Q: The target is a nucleotidyltransferase domain-containing protein: MERNELNKRLFELARRYADELKRILGENLVSVILFGSVARGEADRQSDIDIFIVLEKAPKGMLKRRKLLEPARQNLTKELEKLWQEDIFTDFVEIIRTKDEALRFHPVYLDMIENGIVLYDRGEFMSEVLKKVAIQLKKLGAKKVKVGKVWHWDLKPDYRIGEVIKI

The starting minibinder is: MSEAERRLERVGAILAREGPDDPRQQQVVRFLRERKRSGNTRNLEPLLRFAIRNLARLVFELAND

Predicted complex (target, then binder):
């Protein structure tokens, strides 16, 4: 199978997962953004399908959050197994944040700004967050900071996105 | 006791009690067992790497649950 065809199959599966997430989570689902190798068109037979998800509400705990998604994934179990039978060893890998948490920087935002594909985004919530991060990065990127004898990019990962960018 | 030590103790307890209940891990393990039972060893290393990375993800999620 050509790599382009593989990437298209994984992208289509990601799109179907976003549709299932919308159906299962309803108003709790805010955003679904594909990132990583599938979004870059670079997937291989070992690539996972990396998805950034924003929810209105979520429990504490990464596993408890992932369990909220299980009914949606369950509807795609046969599609995943079909891929595994073809020696394409993939699964969905999710980063799950609430709307408030999404305002805090995460390193994956850099990949999403450059290559992310928006599969769902109510009111363009996450698109606006990423736009503000991109503006702030341009400002920071144009001003290298000298620390001792060495130049460094001054990134502030604990910034609350929105408050800093608006100033 | 450190926060990391508390998380590790919690992960150990959860795996002992709830590890089999993770549908994603169960699905991968079931597929691996069937592949081995059938004698199909083609691409076994990539499959094992997949199973290991899924388990590592589960362990990480349990540590941050």
């Amino acid at each position: 199978m050509e790599r382009n065809e593989l990437n298209k199959r994984l992208f289509e599966l990601a799109r179907r997962y976003a549709d299932e997430l919308k159906r299962i989570l309803g108003e709790n689902l805010v955003s679904v953004i594909l990132f990583g190798s599938v979004a870059r068109g670079e997937a291989d037979r070992q690539s996972d399908i990396d998805i950034f998800i924003v929810l209105e509400k979520a429990p504490k705990g990464m596993l408890k959050r992932r369990k909220l998604l299980e009914p949606a994934r369950q509807n795609l179990t046969k599609e995943l197994e079909k891929l595994w039978q073809e020696d394409i060893f993939t699964d969905f890998v999710e980063i799950i944040r609430t709307k408030d948490e999404a305002l805090r920087f995460h390193p994956v935002y850099l990949d999403m700004i450059e290559n992310g594909i928006v599969l769902y985004d109510r009111g363009e919530f996450m698109s606006e967050v990423l736009k503000k991060v991109a503006i702030q990065l341009k400002k920071l990127g144009a001003k290298k900071v000298k620390v001792g004898k060495v130049w460094h990019w001054d990134l502030k990962p604990d910034y609350r996105i929105g408050e800093v960018i608006k100033i | 006791m450190s926060e990391a030590e508390r998380r590790l103790e919690r992960v150990g307890a959860i795996l002992a009690r709830e590890g089999p209940d993770d549908p994603r891990q169960q699905q991968v393990v079931r597929f691996l067992r069937e592949r081995k039972r059938s004698g199909n060893t083609r691409n076994l290393e990539p499959l094992l790497r997949f199973a290991i990375r899924n388990l590592a993800r589960l362990v990480f999620e349990l540590a941050n649950d």

All structures and binding outcomes here are computed, not measured. What does F50L, in the binder's third helix, do?

A: This candidate is expected to be a much weaker binder than the start. Binder Phe50 rests against target Trp84, Phe89, Thr90 and Asp91, whereas leucine reaches only the two aromatics. The binder's tail also loses contacts. A broad ring probably covers this patch better.

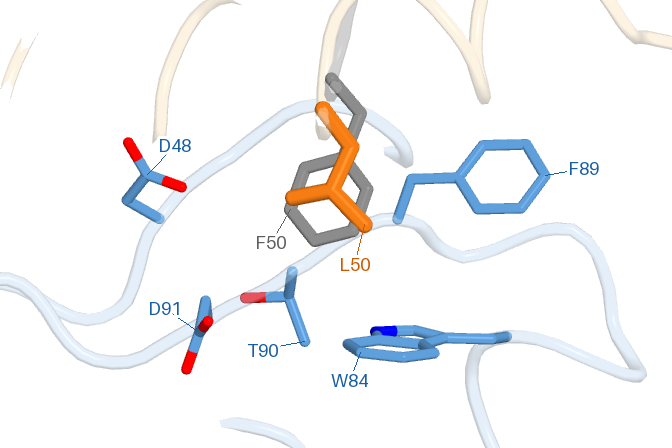
F50L, with the old side chain in gray, the new in orange, and target Asp48, Trp84, Phe89, Thr90 and Asp91 in blue. Here and below, any dashes link polar atoms that lie close in one sampled model; the description keeps to bonds found in a majority of the models.

Q: What about P23R+N43Y+F50V, in helix 2, a loop and helix 3?

A: A much weaker binder is expected. Originally, binder Pro23 touches target Glu70, binder Asn43 hydrogen-bonds to target Asp87, and binder Phe50 covers the aromatic patch. The candidate cannot be placed reliably, so its contacts are unknown.

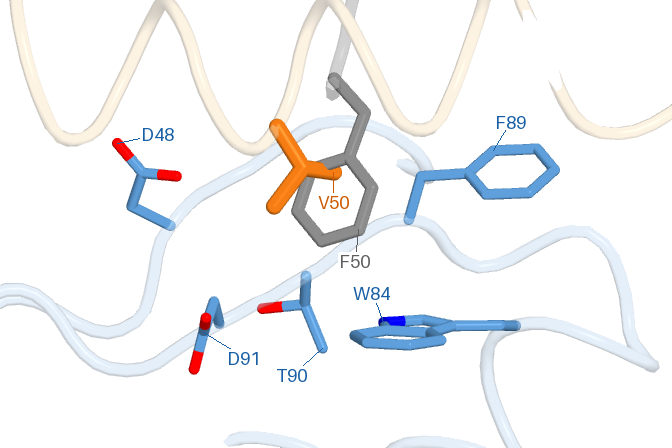
F50V beside target Asp48, Trp84, Phe89, Thr90 and Asp91.

Q: And L47I, in helix 3?

A: It is expected to be a weaker binder. Both side chains touch target Phe89. New hydrogen bonds reach target Gln46, but binder Asn43 leaves target Asp87, and the tail's salt bridge to target Lys64 breaks. Branching nearer the backbone may shift the fit.

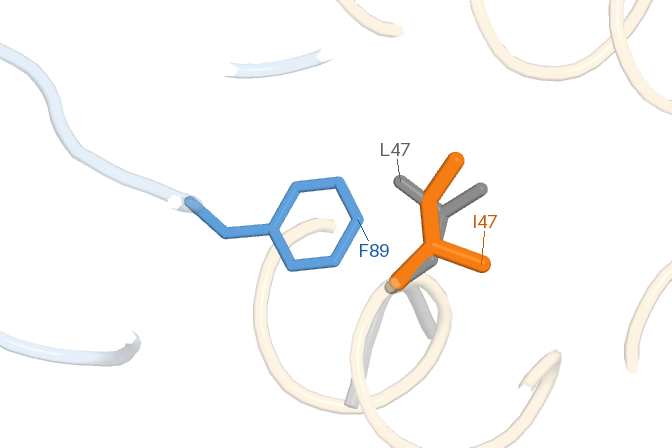
L47I beside target Phe89.

Q: How does Q27M+R53Q+D65Q fare, spanning helix 2, helix 3 and the tail?

A: The expectation is a much weaker binder, with no dependable placement. In the start, binder Gln27 hydrogen-bonds to target Arg73, Thr77 and Glu81, while binder Arg53 and Asp65 form salt bridges with target Asp48 and Lys64, respectively. Removing those polar matches plausibly hurts, though their effects cannot be separated.

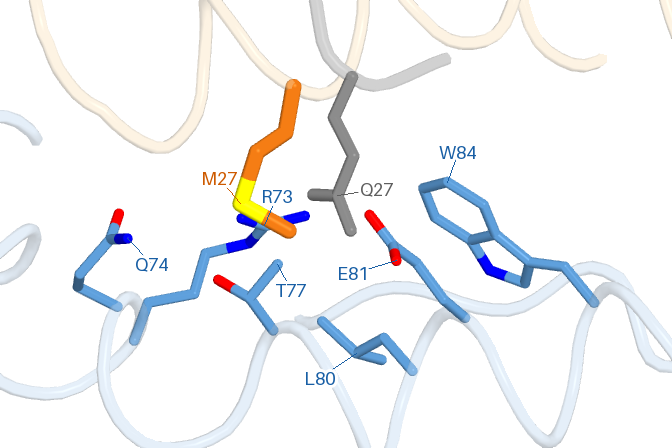
Q27M, overlaid on the earlier design's pose, with target Arg73, Gln74, Thr77, Leu80, Glu81 and Trp84.

Q: What happens with E61M, late in helix 3?

A: It is expected to be a comparable binder, so the start remains the running best. Methionine gives up glutamate's salt bridge to target Arg66 but still touches target Met62 and Arg66, and adds Leu63. That nonpolar contact may offset the missing charge and some lost tail contacts.

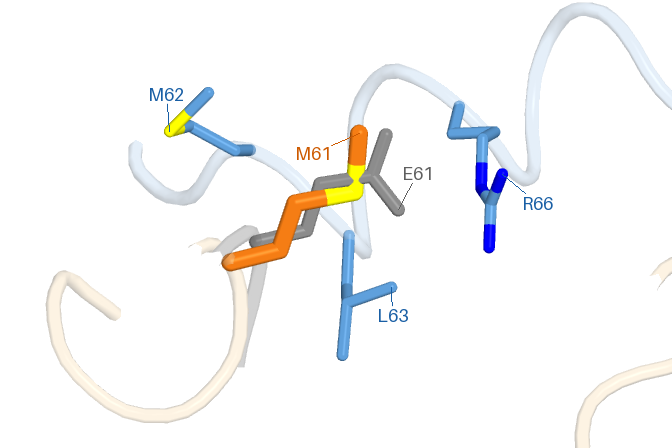
E61M with target Met62, Leu63 and Arg66.

Q: And F31Y+L47I+F50L, across helices 2 and 3?

A: This is expected to be a much weaker binder. Binder positions 31 and 50 both lose target Phe89, although position 47 keeps it. L47I and F50L are each unfavorable alone, so F31Y's share is unclear.

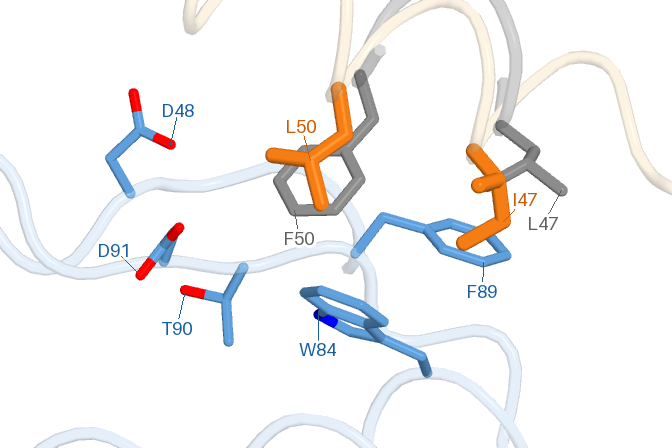
F50L and L47I with target Asp48, Trp84, Phe89, Thr90 and Asp91.

Q: What of F31Y+R35K+D65S, in helix 2 and the tail?

A: A weaker binder is expected. Binder Tyr31 hydrogen-bonds to the backbone of target Trp84 but loses target Gln85 and Phe89. Binder Lys35 preserves the salt bridge to target Asp87, while serine drops aspartate's hold on target Gly61, Leu63 and Lys64. Either set of losses could matter.

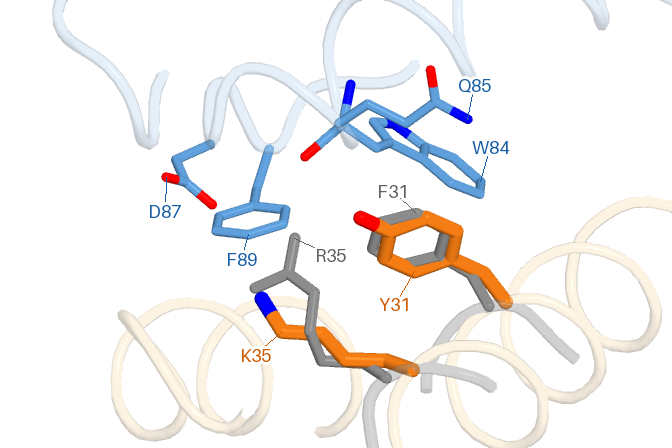
F31Y and R35K with target Trp84, Gln85, Asp87 and Phe89.

Q: What does F60Y, late in helix 3, do?

A: It is expected to be a stronger binder and becomes the running best. Either ring lies against target Met62, and the hydroxyl gains no target partner. Binder Leu58 even loses target Leu63, so the contacts do not explain the improvement.

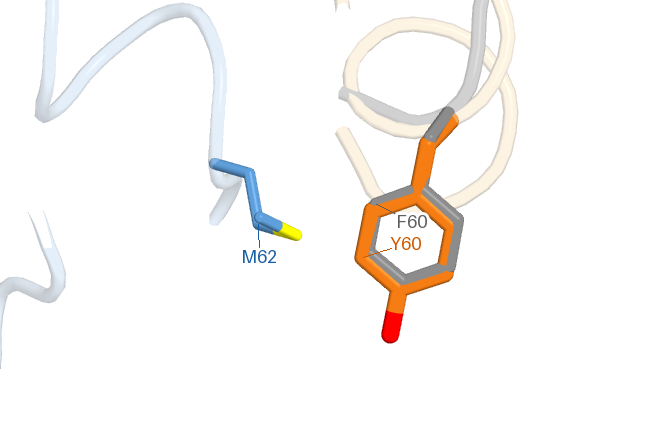
F60Y beside target Met62.

Q: How about adding V28K, in helix 2?

A: That is expected to be a weaker binder than the running best. Lysine keeps valine's contact with target Trp84 and forms a salt bridge with target Asp91, but sits near the positive target Arg73. Repulsion, together with packing lost at binder Phe31, Tyr60 and Glu61, may outweigh the new bridge.

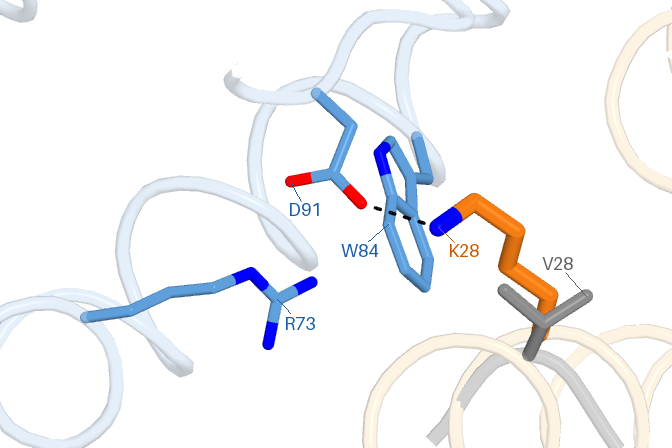
V28K with target Arg73, Trp84 and Asp91.

Q: And V11I, in helix 1?

A: An about equally strong binder is expected, and the replacement is not kept. Neither side chain touches the target consistently, which probably explains the indifference.

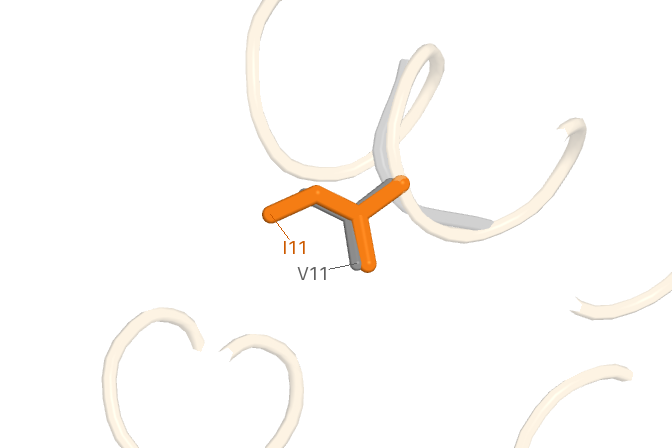
V11I, with no target residue near enough to show.

Q: What comes of R57M, in helix 3?

A: The candidate is expected to be a much weaker binder. In the running best, binder Arg57 only grazes target Val93, and methionine makes fuller contact there. The binder's tail loosens, but it does so with E61M too, so the contacts leave this large drop unexplained.

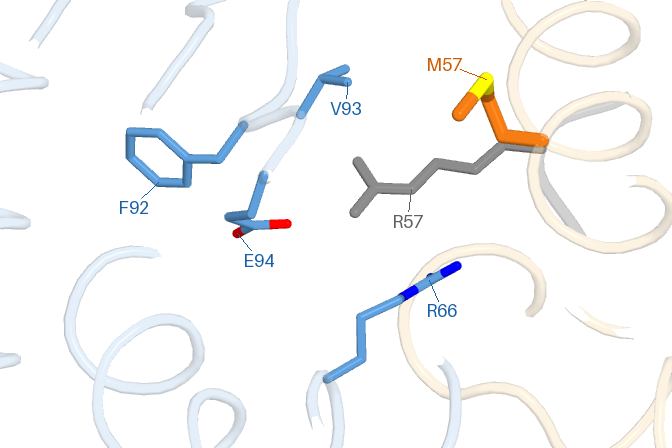
R57M with target Arg66, Phe92, Val93 and Glu94.

Q: What about Q27N+R53N+E61W, in helices 2 and 3?

A: A much weaker binder is expected here. Binder Asn27 keeps target Arg73 and Trp84 but misses Thr77 and Glu81. Binder Asn53 loses arginine's links to target Gln46, Asp48 and Phe89. Tryptophan retains glutamate's packing without the salt bridge to target Arg66. The shortened polar side chains probably lack reach, though neither is tested alone.

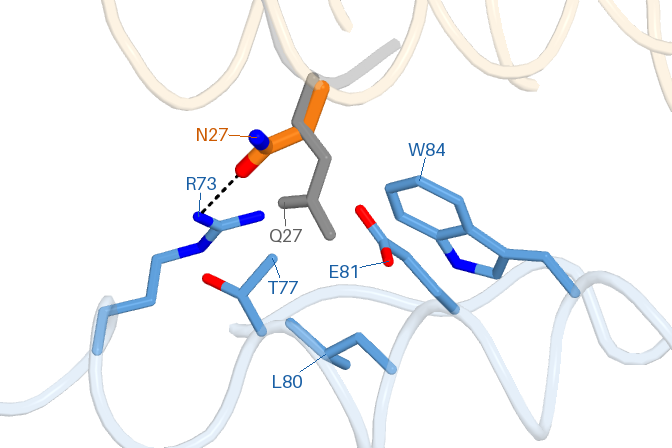
Q27N with target Arg73, Thr77, Leu80, Glu81 and Trp84.

Q: And L47Q+E61Q+D65Q, in helix 3 and the tail?

A: It is expected to be a much weaker binder, and its position on the target is uncertain. Glutamines replace a leucine touching target Phe89 and the acids paired with target Arg66 and Lys64. Giving up nonpolar contact and charge pairing together may be the cause.

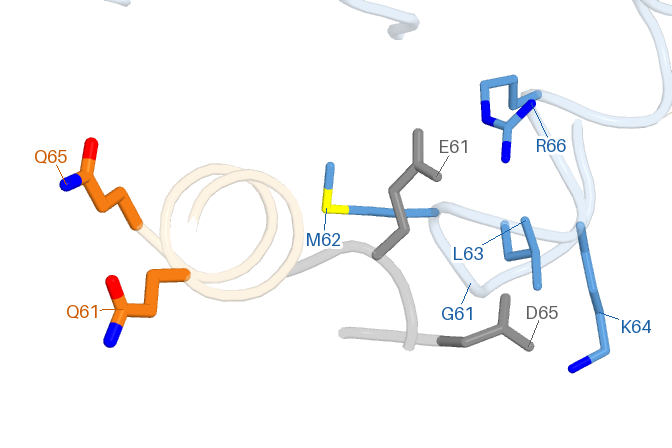
D65Q and E61Q, overlaid on the earlier design's pose, with target Gly61, Met62, Leu63, Lys64 and Arg66.

Q: How does Q25A+N54Q+L62K fare, in helices 2 and 3?

A: This candidate is expected to be a stronger binder, and all three replacements join F60Y in the running best. Alanine sheds only a faint contact with target Arg66. Binder Gln54 hydrogen-bonds to target Asp91, and binder Lys62 lies against target Leu63, where their predecessors merely brushed those partners. Longer side chains may help, but no single replacement can take the credit.

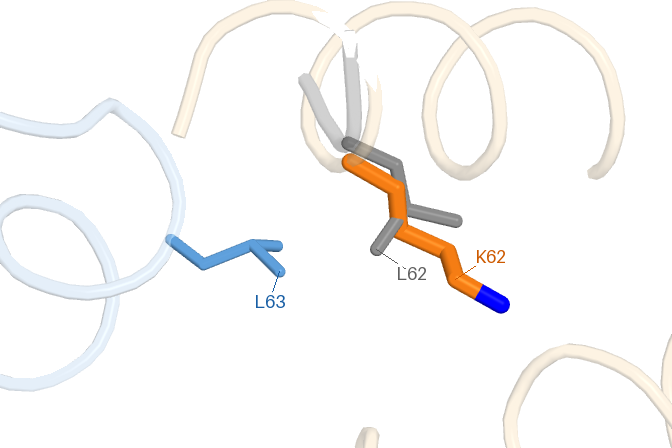
L62K beside target Leu63.

Q: What does P46Y+F50Y+N64Y do, along helix 3?

A: It is expected to be a weaker binder. Each tyrosine keeps its predecessor's contacts, with binder Tyr46 adding target Gln46 and binder Tyr50 hydrogen-bonding to the backbone of target Thr90. However, binder Val28, Phe31 and Gln54 lose target Trp84, Gln85 and Asp91, respectively. The extra bulk may displace neighboring contacts.

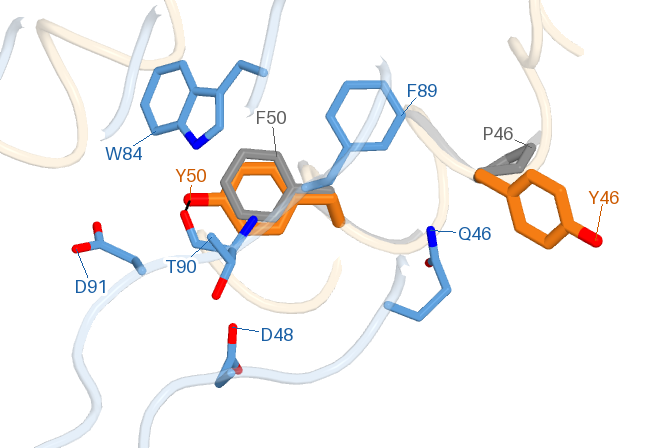
F50Y and P46Y with target Gln46, Asp48, Trp84, Phe89, Thr90 and Asp91.

Q: And V28I, in helix 2?

A: A binder of similar strength is expected, so the running best stands. Isoleucine meets target Trp84 as valine does. Gains elsewhere, including binder Arg57 reaching target Phe92 and Val93, may balance the lost hydrogen bond to target Asp91.

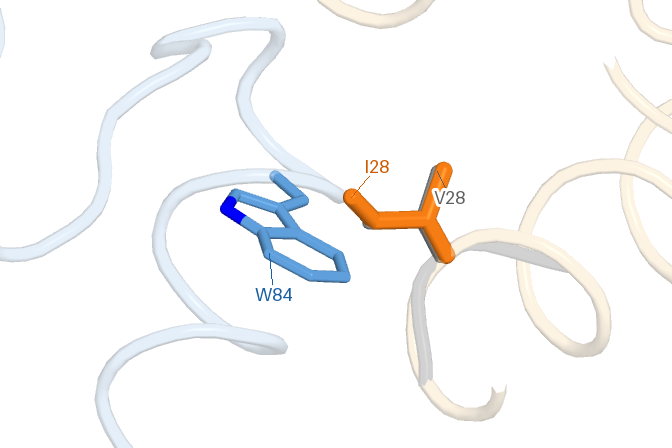
V28I beside target Trp84.

Q: Which design is best overall?

A: The one carrying Q25A+N54Q+F60Y+L62K, which is expected to be a much stronger binder than the start and has a confidently predicted interface. Its sequence is: MSEAERRLERVGAILAREGPDDPRAQQVVRFLRERKRSGNTRNLEPLLRFAIRQLARLVYEKAND

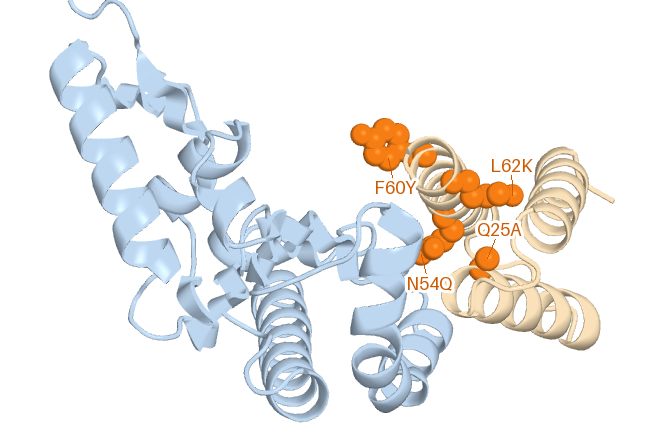
The final complex, with the target in pale blue, the binder in pale orange, and side chains that differ from the start as orange spheres.

Q: What does this target want from a binder?

A: The predictions favor a nonpolar cluster around target Trp84 and Phe89, made of binder Phe31, Leu47, Phe50 and valine or isoleucine at 28. Around it, they favor long polar side chains: binder Gln27 for target Arg73 and Glu81, binder Arg53 for target Asp48, and binder Gln54 for target Asp91. Near target Met62, Leu63 and Lys64, they favor binder Tyr60, Lys62 and an acidic Asp65. Support for binder positions 27, 31, 53, 54, 62 and 65 comes only from combined replacements.

Binder position 61 tolerates methionine, but the predictions argue against methionine in place of binder Arg57, leucine at 50, isoleucine at 47, lysine at 28, and removing several polar contacts at once.